The target is a Grx4-family monothiol glutaredoxin from a Marinimicrobia bacterium.

Target sequence: MVFIKGTKEMPMCGFSATVVNILNMYNLDYEFTNVLEDPNIRLKLSEFSNWPTIPQLFHNGELIGGCDITVELHNSGELKKIFEQ

Starting binder sequence: RSLRERLRERLAALRRALARFGRGGLDDDALDVAFEAFFRLQREIRRAGDEELWRELKKLLPRFEELMDEYFRRRGVDSRKIRERLRELFEER

All structures and outcomes here are computed predictions, untested by experiment.

## Variant 1: position 40

Replacing the binder's arginine 40 with tyrosine, in helix 2, makes predicted affinity fall sharply against the baseline, initially the starting design. Arg40 only grazes the target's Asp68, yet the variant has no reliable docked arrangement. So faint a contact does not explain the loss, though a rigid ring may fit poorly here.

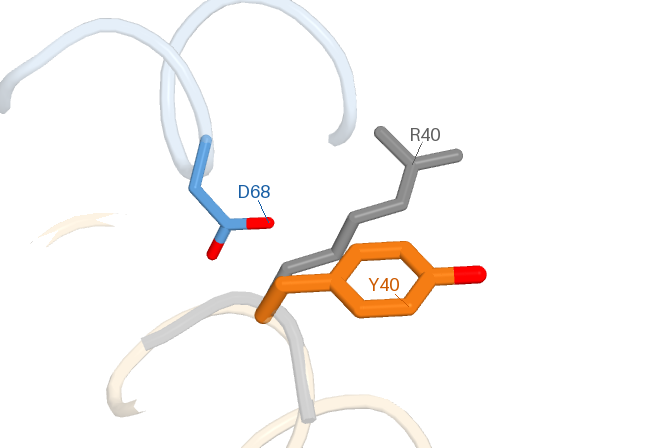
Arginine 40 to tyrosine, overlaid on the baseline pose near the target's Asp68, with the old side chain gray, the new one orange and target residues blue. In every panel, a dashed line is a polar contact in that particular model; the text follows the consensus of the predictions, so the two can differ.

## Variant 2: position 31

With leucine 31 to alanine in helix 2, the binder ranks far lower. Leu31 lies just within reach of the target's Arg42, Pro52 and Thr53, and with alanine the binding mode becomes uncertain. The leucine's bulk may support the binder's own packing, a role its target contacts would not reveal.

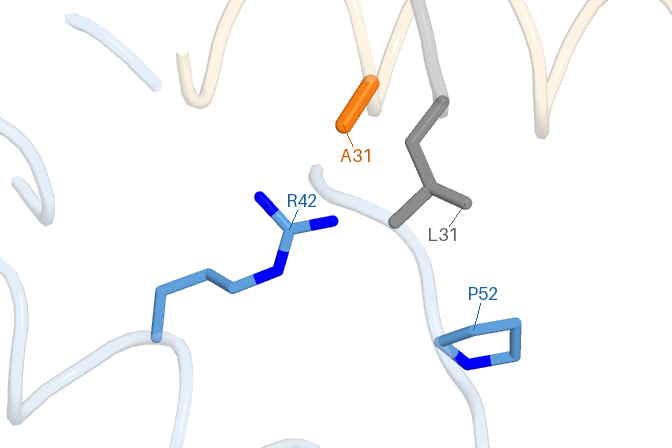
Leucine 31 to alanine beside the target's Arg42 and Pro52.

## Variant 3: positions 31, 39 and 77

This variant combines leucine 31 to alanine, phenylalanine 39 to histidine and valine 77 to serine, and predicted affinity decreases greatly. In helix 2, the binder's His39 keeps the target's Trp51 but trades Pro52 for Ile69. In the loop, Ser77 hydrogen-bonds to the target's Glu47, giving up valine's packing against it and Leu43. The binder's Glu36 and Arg85 also lose hydrogen bonds to the target backbone. Since Ala31 is costly alone, the other replacements cannot be judged.

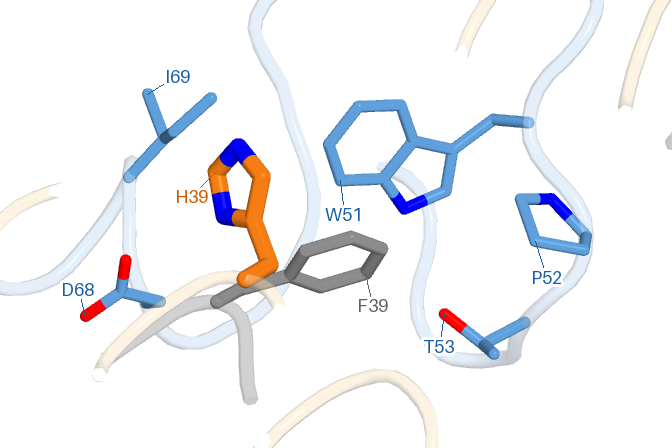
Phenylalanine 39 to histidine among the target's Trp51, Pro52, Thr53, Asp68 and Ile69.

## Variant 4: positions 31, 32, 35 and 40

Helix 2 takes leucine 31 to isoleucine, aspartate 32 to tryptophan, phenylalanine 35 to histidine and arginine 40 to tyrosine. The result ranks far lower and cannot be placed with confidence. Tryptophan cannot reproduce the salt bridges from the binder's Asp32 to the target's Lys5 and Arg42, and histidine offers the target's Thr53 a more polar ring. Tyr40, however, could account for the drop by itself.

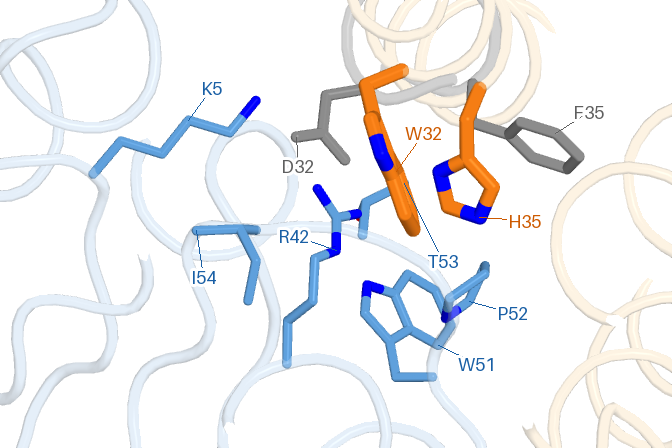
Aspartate 32 to tryptophan and phenylalanine 35 to histidine, overlaid on the baseline pose near the target's Lys5, Arg42, Thr53 and Ile54.

## Variant 5: positions 36, 72 and 85

Predicted affinity falls steeply with glutamate 36 to lysine, phenylalanine 72 to isoleucine and arginine 85 to valine, which span helices 2 to 4. No dependable pose emerges. The binder's Glu36 hydrogen-bonds to the target's Thr53 and the backbone of Cys67 and Asp68, and lysine cannot accept hydrogen bonds as a carboxylate does. Isoleucine also shrinks the surface offered to the target's Leu43, Ser46 and Pro52, while valine cannot make arginine's bond to the target's Ser49 backbone. Any of these could contribute.

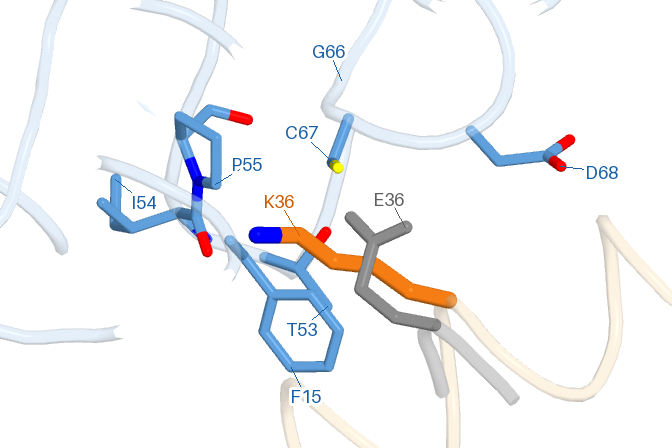
Glutamate 36 to lysine, overlaid on the baseline pose near the target's Phe15, Thr53, Cys67 and Asp68.

## Variant 6: positions 36, 82 and 86

Glutamate 36 to glutamine, isoleucine 82 to valine and leucine 86 to alanine together rank far lower. The complex is too uncertain to read new contacts from. Glutamine keeps the shape of the binder's Glu36 but lacks the charge that probably strengthens its backbone hydrogen bonds. The helix 4 replacements remove bulk near the target's Pro52, so lost packing is also plausible.

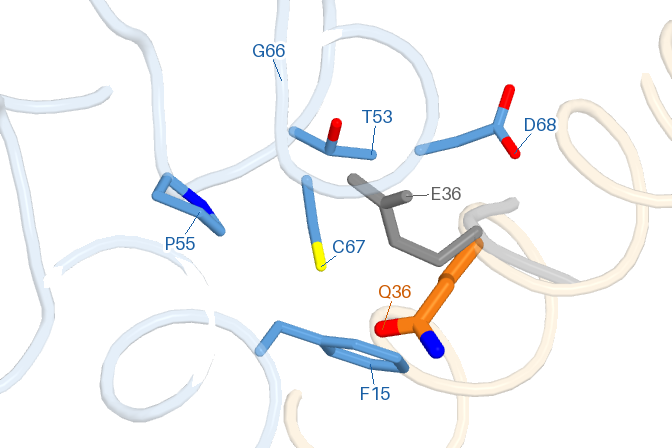
Glutamate 36 to glutamine, overlaid on the baseline pose near the target's Phe15, Thr53, Cys67 and Asp68.

## Variant 7: positions 28, 47, 81 and 85

The replacements are aspartate 28 to glutamate, arginine 47 to asparagine, lysine 81 to arginine and arginine 85 to glutamate. Predicted affinity decreases sharply, and docking is unresolved. Positions 28 and 81, against the target's Arg42 and Asn50 respectively, keep their charges. Asparagine cannot form a salt bridge with the target's Glu72, and glutamate cannot donate a hydrogen bond to its Ser49 backbone. These look the likelier causes, though neither is isolated.

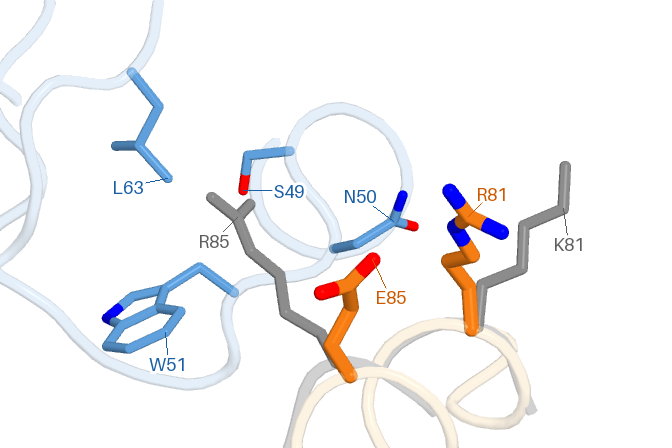
Arginine 85 to glutamate and lysine 81 to arginine, overlaid on the baseline pose near the target's Ser49, Asn50 and Trp51.

## Variant 8: positions 40, 71 and 82

A binder carrying arginine 40 to lysine, tyrosine 71 to glutamine and isoleucine 82 to threonine ranks far lower, with no trustworthy pose. In the baseline, Tyr71 on helix 3 hydrogen-bonds to the target's Arg42, and Ile82 rests against its Ser46, Asn50 and Pro52. Both replacements remove nonpolar surface, which may loosen this side of the interface.

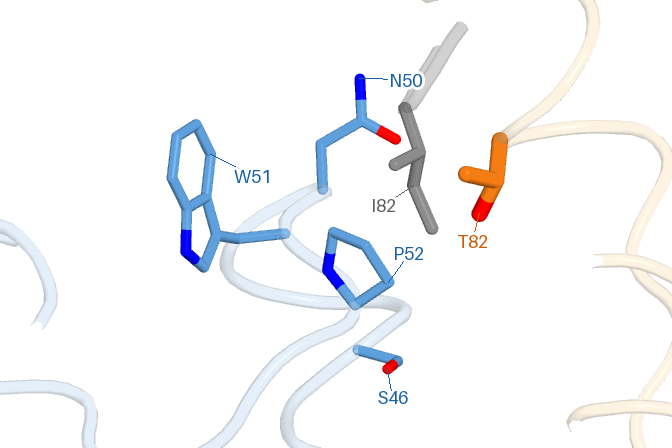
Isoleucine 82 to threonine beside the target's Ser46, Asn50, Trp51 and Pro52.

## Variant 9: position 75

Arginine 75 to phenylalanine, in helix 3, makes predicted affinity fall. Both side chains lie against the target's Leu43, but the binder's Met68 loses touch with the target's Pro52. Although a ring should suit a leucine neighbor, it may shift the helix in a way that flexible arginine does not.

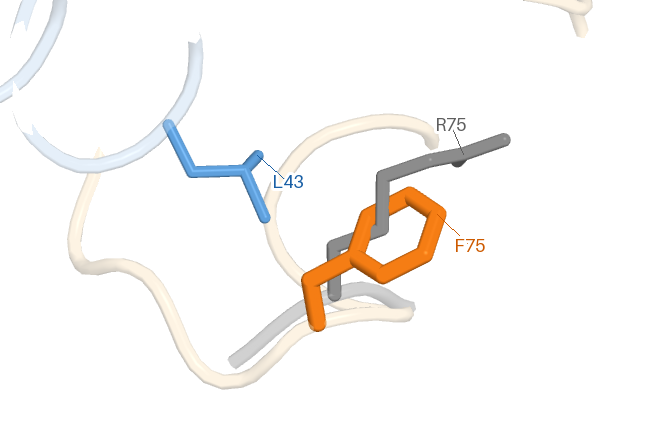
Arginine 75 to phenylalanine beside the target's Leu43.

## Variant 10: positions 35, 39 and 81

With phenylalanine 35 to isoleucine, phenylalanine 39 to arginine and lysine 81 to serine, the design ranks lower. The binder's Ile35 adds the target's Pro52 to its Thr53 contact, while Ser81 scarcely reaches the target's Asn50. The binder's Arg39 leaves the target's Trp51 and Pro52 for a salt bridge with Asp68. Meanwhile the binder's Glu36 sits close to that like-charged aspartate, and its Arg43 and Arg47 lose contacts with the target's Glu72. The new salt bridge apparently does not offset these changes.

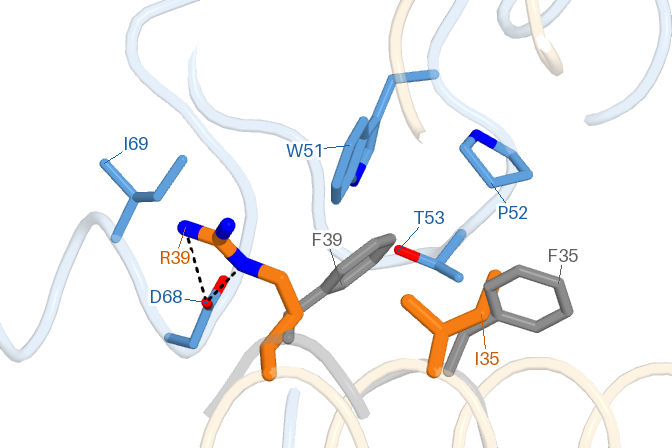
Phenylalanine 39 to arginine and phenylalanine 35 to isoleucine near the target's Trp51, Pro52, Thr53 and Asp68.

## Variant 11: position 39

Predicted affinity rises with phenylalanine 39 to leucine, and this variant becomes the baseline. The binder's Leu39 stays against the target's Trp51 and meets Asp68 in place of Pro52. One turn away on helix 2, the binder's Phe35 now reaches that tryptophan too. A smaller side chain that remains nonpolar probably lets the helix settle more snugly.

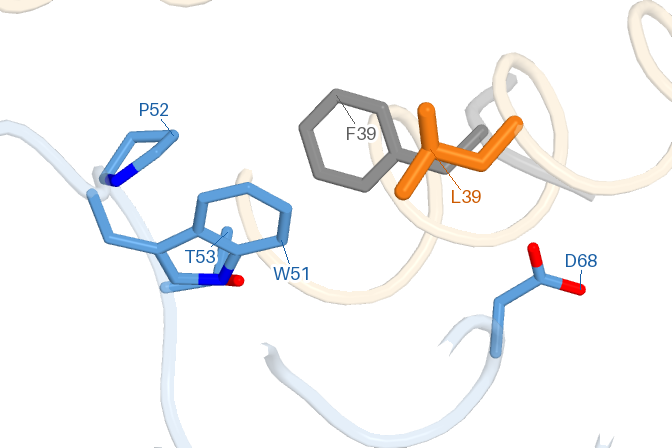
Phenylalanine 39 to leucine among the target's Trp51, Pro52, Thr53 and Asp68.

## Variant 12: positions 32, 36, 47 and 82

Aspartate 32 to glutamate, glutamate 36 to lysine, arginine 47 to histidine and isoleucine 82 to lysine bring a large decrease in predicted affinity. No clear binding mode remains. The binder's Arg47 has no stable target contact in this baseline, so the others are more suspect. Glutamate lengthens the acid that bridges the target's Lys5 and Arg42, Lys36 reverses the charge facing the target's Cys67 and Asp68 backbone, and Lys82 brings charge to the packing around its Pro52.

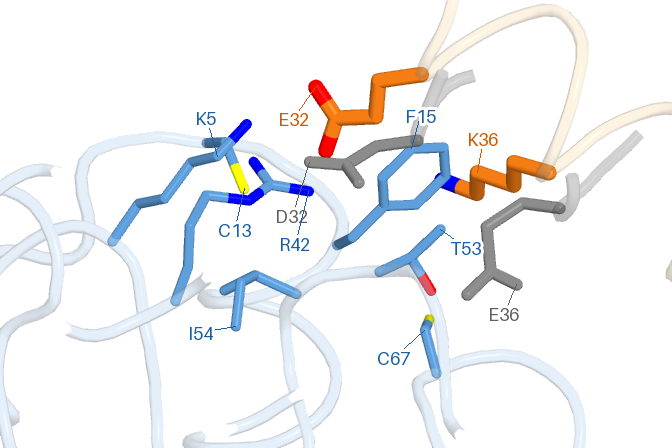
Aspartate 32 to glutamate and glutamate 36 to lysine, overlaid on the baseline pose near the target's Lys5, Phe15, Arg42 and Cys67.

## Variant 13: positions 35, 75, 85 and 86

This variant makes phenylalanine 35 to tryptophan, arginine 75 to lysine, arginine 85 to serine and leucine 86 to isoleucine. It ranks far lower, and its placement is uncertain. The binder's Phe35 already lies against the target's Trp51, Pro52 and Thr53, where a larger ring may crowd. Serine probably cannot reach the tryptophan as the binder's Arg85 does. The milder changes beside the target's Leu43 and Pro52 cannot be excluded.

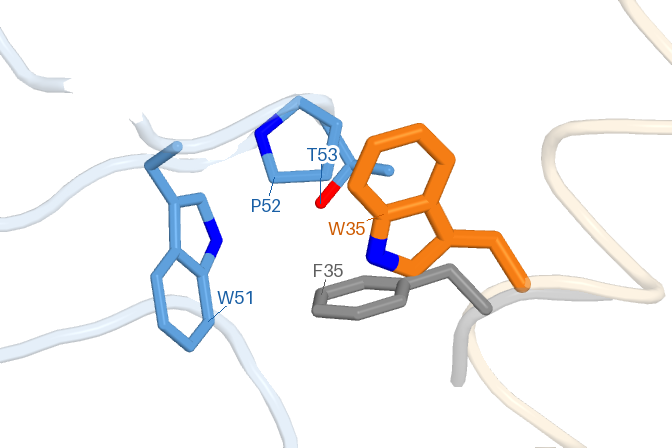
Phenylalanine 35 to tryptophan, overlaid on the baseline pose near the target's Trp51, Pro52 and Thr53.

## Variant 14: positions 3, 40 and 86

After leucine 3 to glutamate, arginine 40 to alanine and leucine 86 to phenylalanine, predicted affinity is essentially unchanged, so the baseline stays. Position 3, in helix 1, makes no lasting target contact either way, and Phe86 loses leucine's contact with the target's Pro52. The binder's Ala40 brushes the target's Asp68 much as arginine does. This suggests that tyrosine's problem there is its shape or bulk rather than the missing charge.

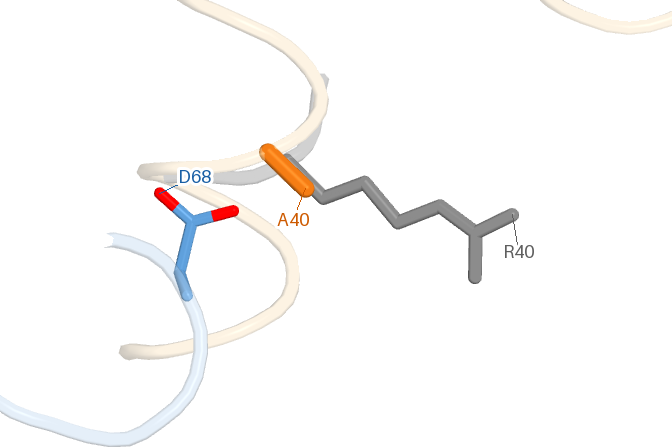
Arginine 40 to alanine beside the target's Asp68.

## Variant 15: positions 33, 35, 40 and 89

Valine 33 to alanine, phenylalanine 35 to valine, arginine 40 to alanine and leucine 89 to histidine together rank higher, and all carry into the new baseline. The binder's Ala33 draws back from the target's Phe15, and Val35 keeps the target's Pro52 and Thr53 while releasing Trp51. On helix 4, His89 meets the target's Ile69 instead of Trp51, but the binder's Ile82 and Leu86 now reach that tryptophan, and its Arg85 gains the target's Asn50. Trimming helix 2 may let helix 4 close in, though no single replacement can take the credit.

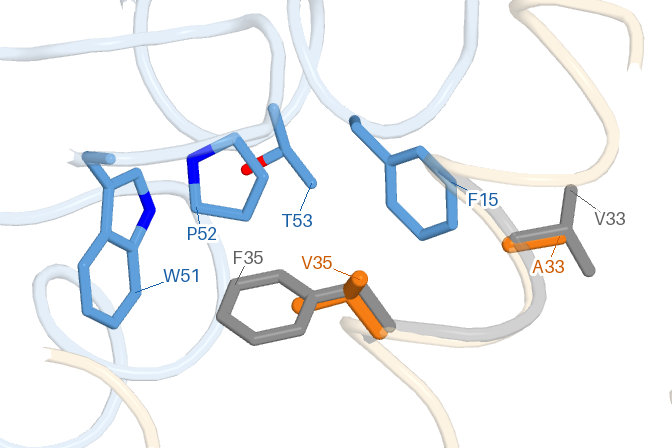
Phenylalanine 35 to valine and valine 33 to alanine near the target's Phe15, Trp51, Pro52 and Thr53.

## Variant 16: positions 31, 43, 71 and 86

Predicted affinity falls a long way with leucine 31 to valine, arginine 43 to isoleucine, tyrosine 71 to valine and leucine 86 to glutamine. The pose is no longer reliable. Isoleucine cannot replace the salt bridge from the binder's Arg43 to the target's Asp68, and glutamine puts a polar group against the target's Trp51 and Pro52. Positions 31 and 71 only skim the target here, but shrinking them may weaken the binder's own packing.

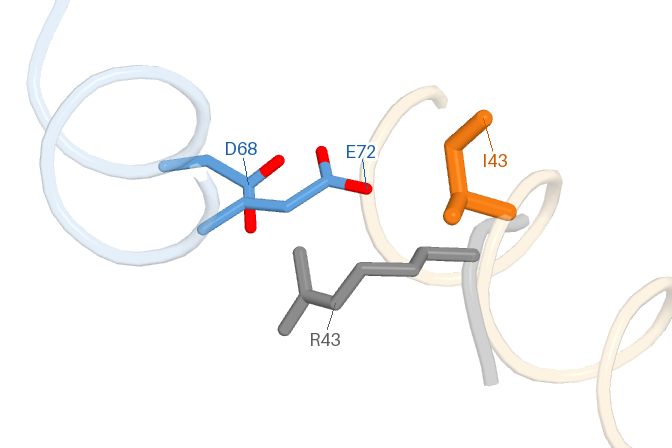
Arginine 43 to isoleucine, overlaid on the baseline pose near the target's Asp68 and Glu72.

## Variant 17: position 31

Leucine 31 to phenylalanine ranks about level with the baseline and is not kept. The ring packs against the target's Pro52, which leucine only grazes, while the binder's Asp32 loses contact with the target's Phe15. These changes may cancel. Position 31 seems to tolerate added bulk better than its removal.

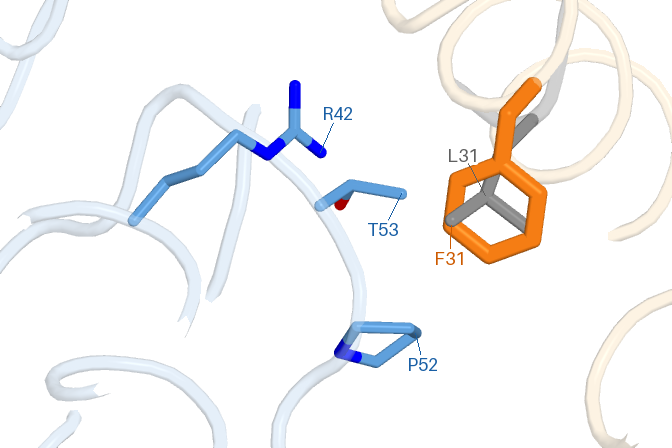
Leucine 31 to phenylalanine near the target's Arg42, Pro52 and Thr53.

## Variant 18: positions 9, 42 and 86

With glutamate 9 to alanine, glutamine 42 to arginine and leucine 86 to phenylalanine, predicted affinity increases, and the variant becomes the baseline. The binder's positions 9 and 42, in helices 1 and 2, have no persistent target contact before or after. Its Phe86 keeps the target's Trp51 and lets go of Pro52. Aromatic packing may help, but variant 14 also carries Phe86 and shows no gain, so the contacts leave the cause open.

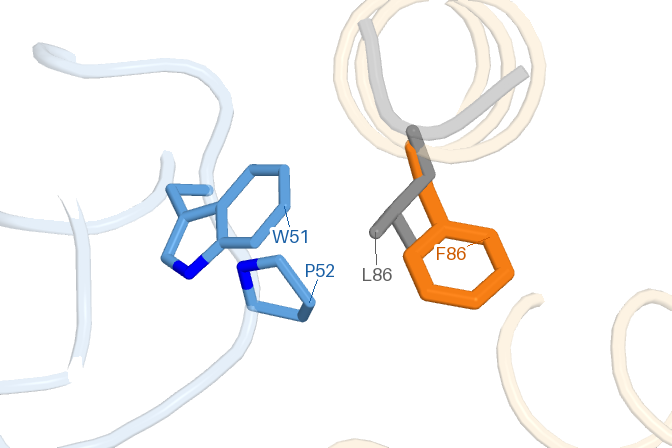
Leucine 86 to phenylalanine beside the target's Trp51 and Pro52.

## Variant 19: positions 28, 43 and 85

Aspartate 28 to asparagine, arginine 43 to asparagine and arginine 85 to tyrosine rank far lower, leaving no credible pose. The asparagines remove the charges that pair the binder's Asp28 with the target's Arg42, and the binder's Arg43 with the target's Asp68 and Glu72. Tyrosine may also fit poorly where arginine runs along the target's Asn50 and Trp51 to the Ser49 backbone. Their separate effects are unknown.

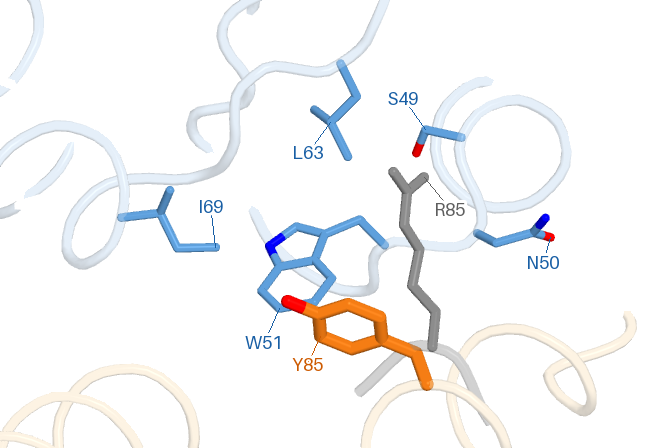
Arginine 85 to tyrosine, overlaid on the baseline pose near the target's Ser49, Asn50 and Trp51.

## The resulting design

The best design is variant 18, which includes the replacements from variants 11 and 15. It ranks far higher than the start, and its interface is predicted with confidence.

Final binder sequence: RSLRERLRARLAALRRALARFGRGGLDDDALDAAVEAFLALRREIRRAGDEELWRELKKLLPRFEELMDEYFRRRGVDSRKIRERFREHFEER

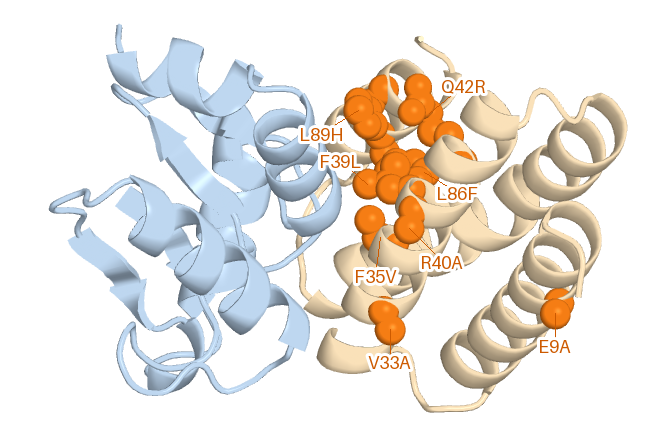
The final complex, with the target pale blue, the binder pale orange and side chains that differ from the start as orange spheres.

## What this target wants

The predictions favor a helix with acids at one end and bases at the other. The binder's Asp28, Asp29 and Asp32 pair with the target's Lys5 and Arg42, its Glu36 hydrogen-bonds to the target's Cys67 and Asp68 backbone, and its Arg43 and Arg47 meet the target's Asp68 and Glu72. Every variant altering position 32, 36 or 43 ranks far lower, although always with other replacements present.

Around the target's Trp51, Pro52 and Thr53, the predictions favor moderately sized nonpolar side chains on helix 2. Leu39 is the only gain shown in isolation, while Val35 belongs to a favorable combination. The binder's Met68, Phe72, Ile82 and Phe86 complete this packing, with His89 reaching the target's Ile69 and Arg85 its Ser49 backbone.

The clearest replacements to avoid are alanine at binder position 31, tyrosine at 40 and phenylalanine at 75, each of which lowers predicted affinity alone. Combinations that put polar side chains at 39 or 82, or remove Arg85, also rank lower. Even positions that hardly reach the target deserve care, since changes at 31 and 40 can unsettle the whole predicted complex.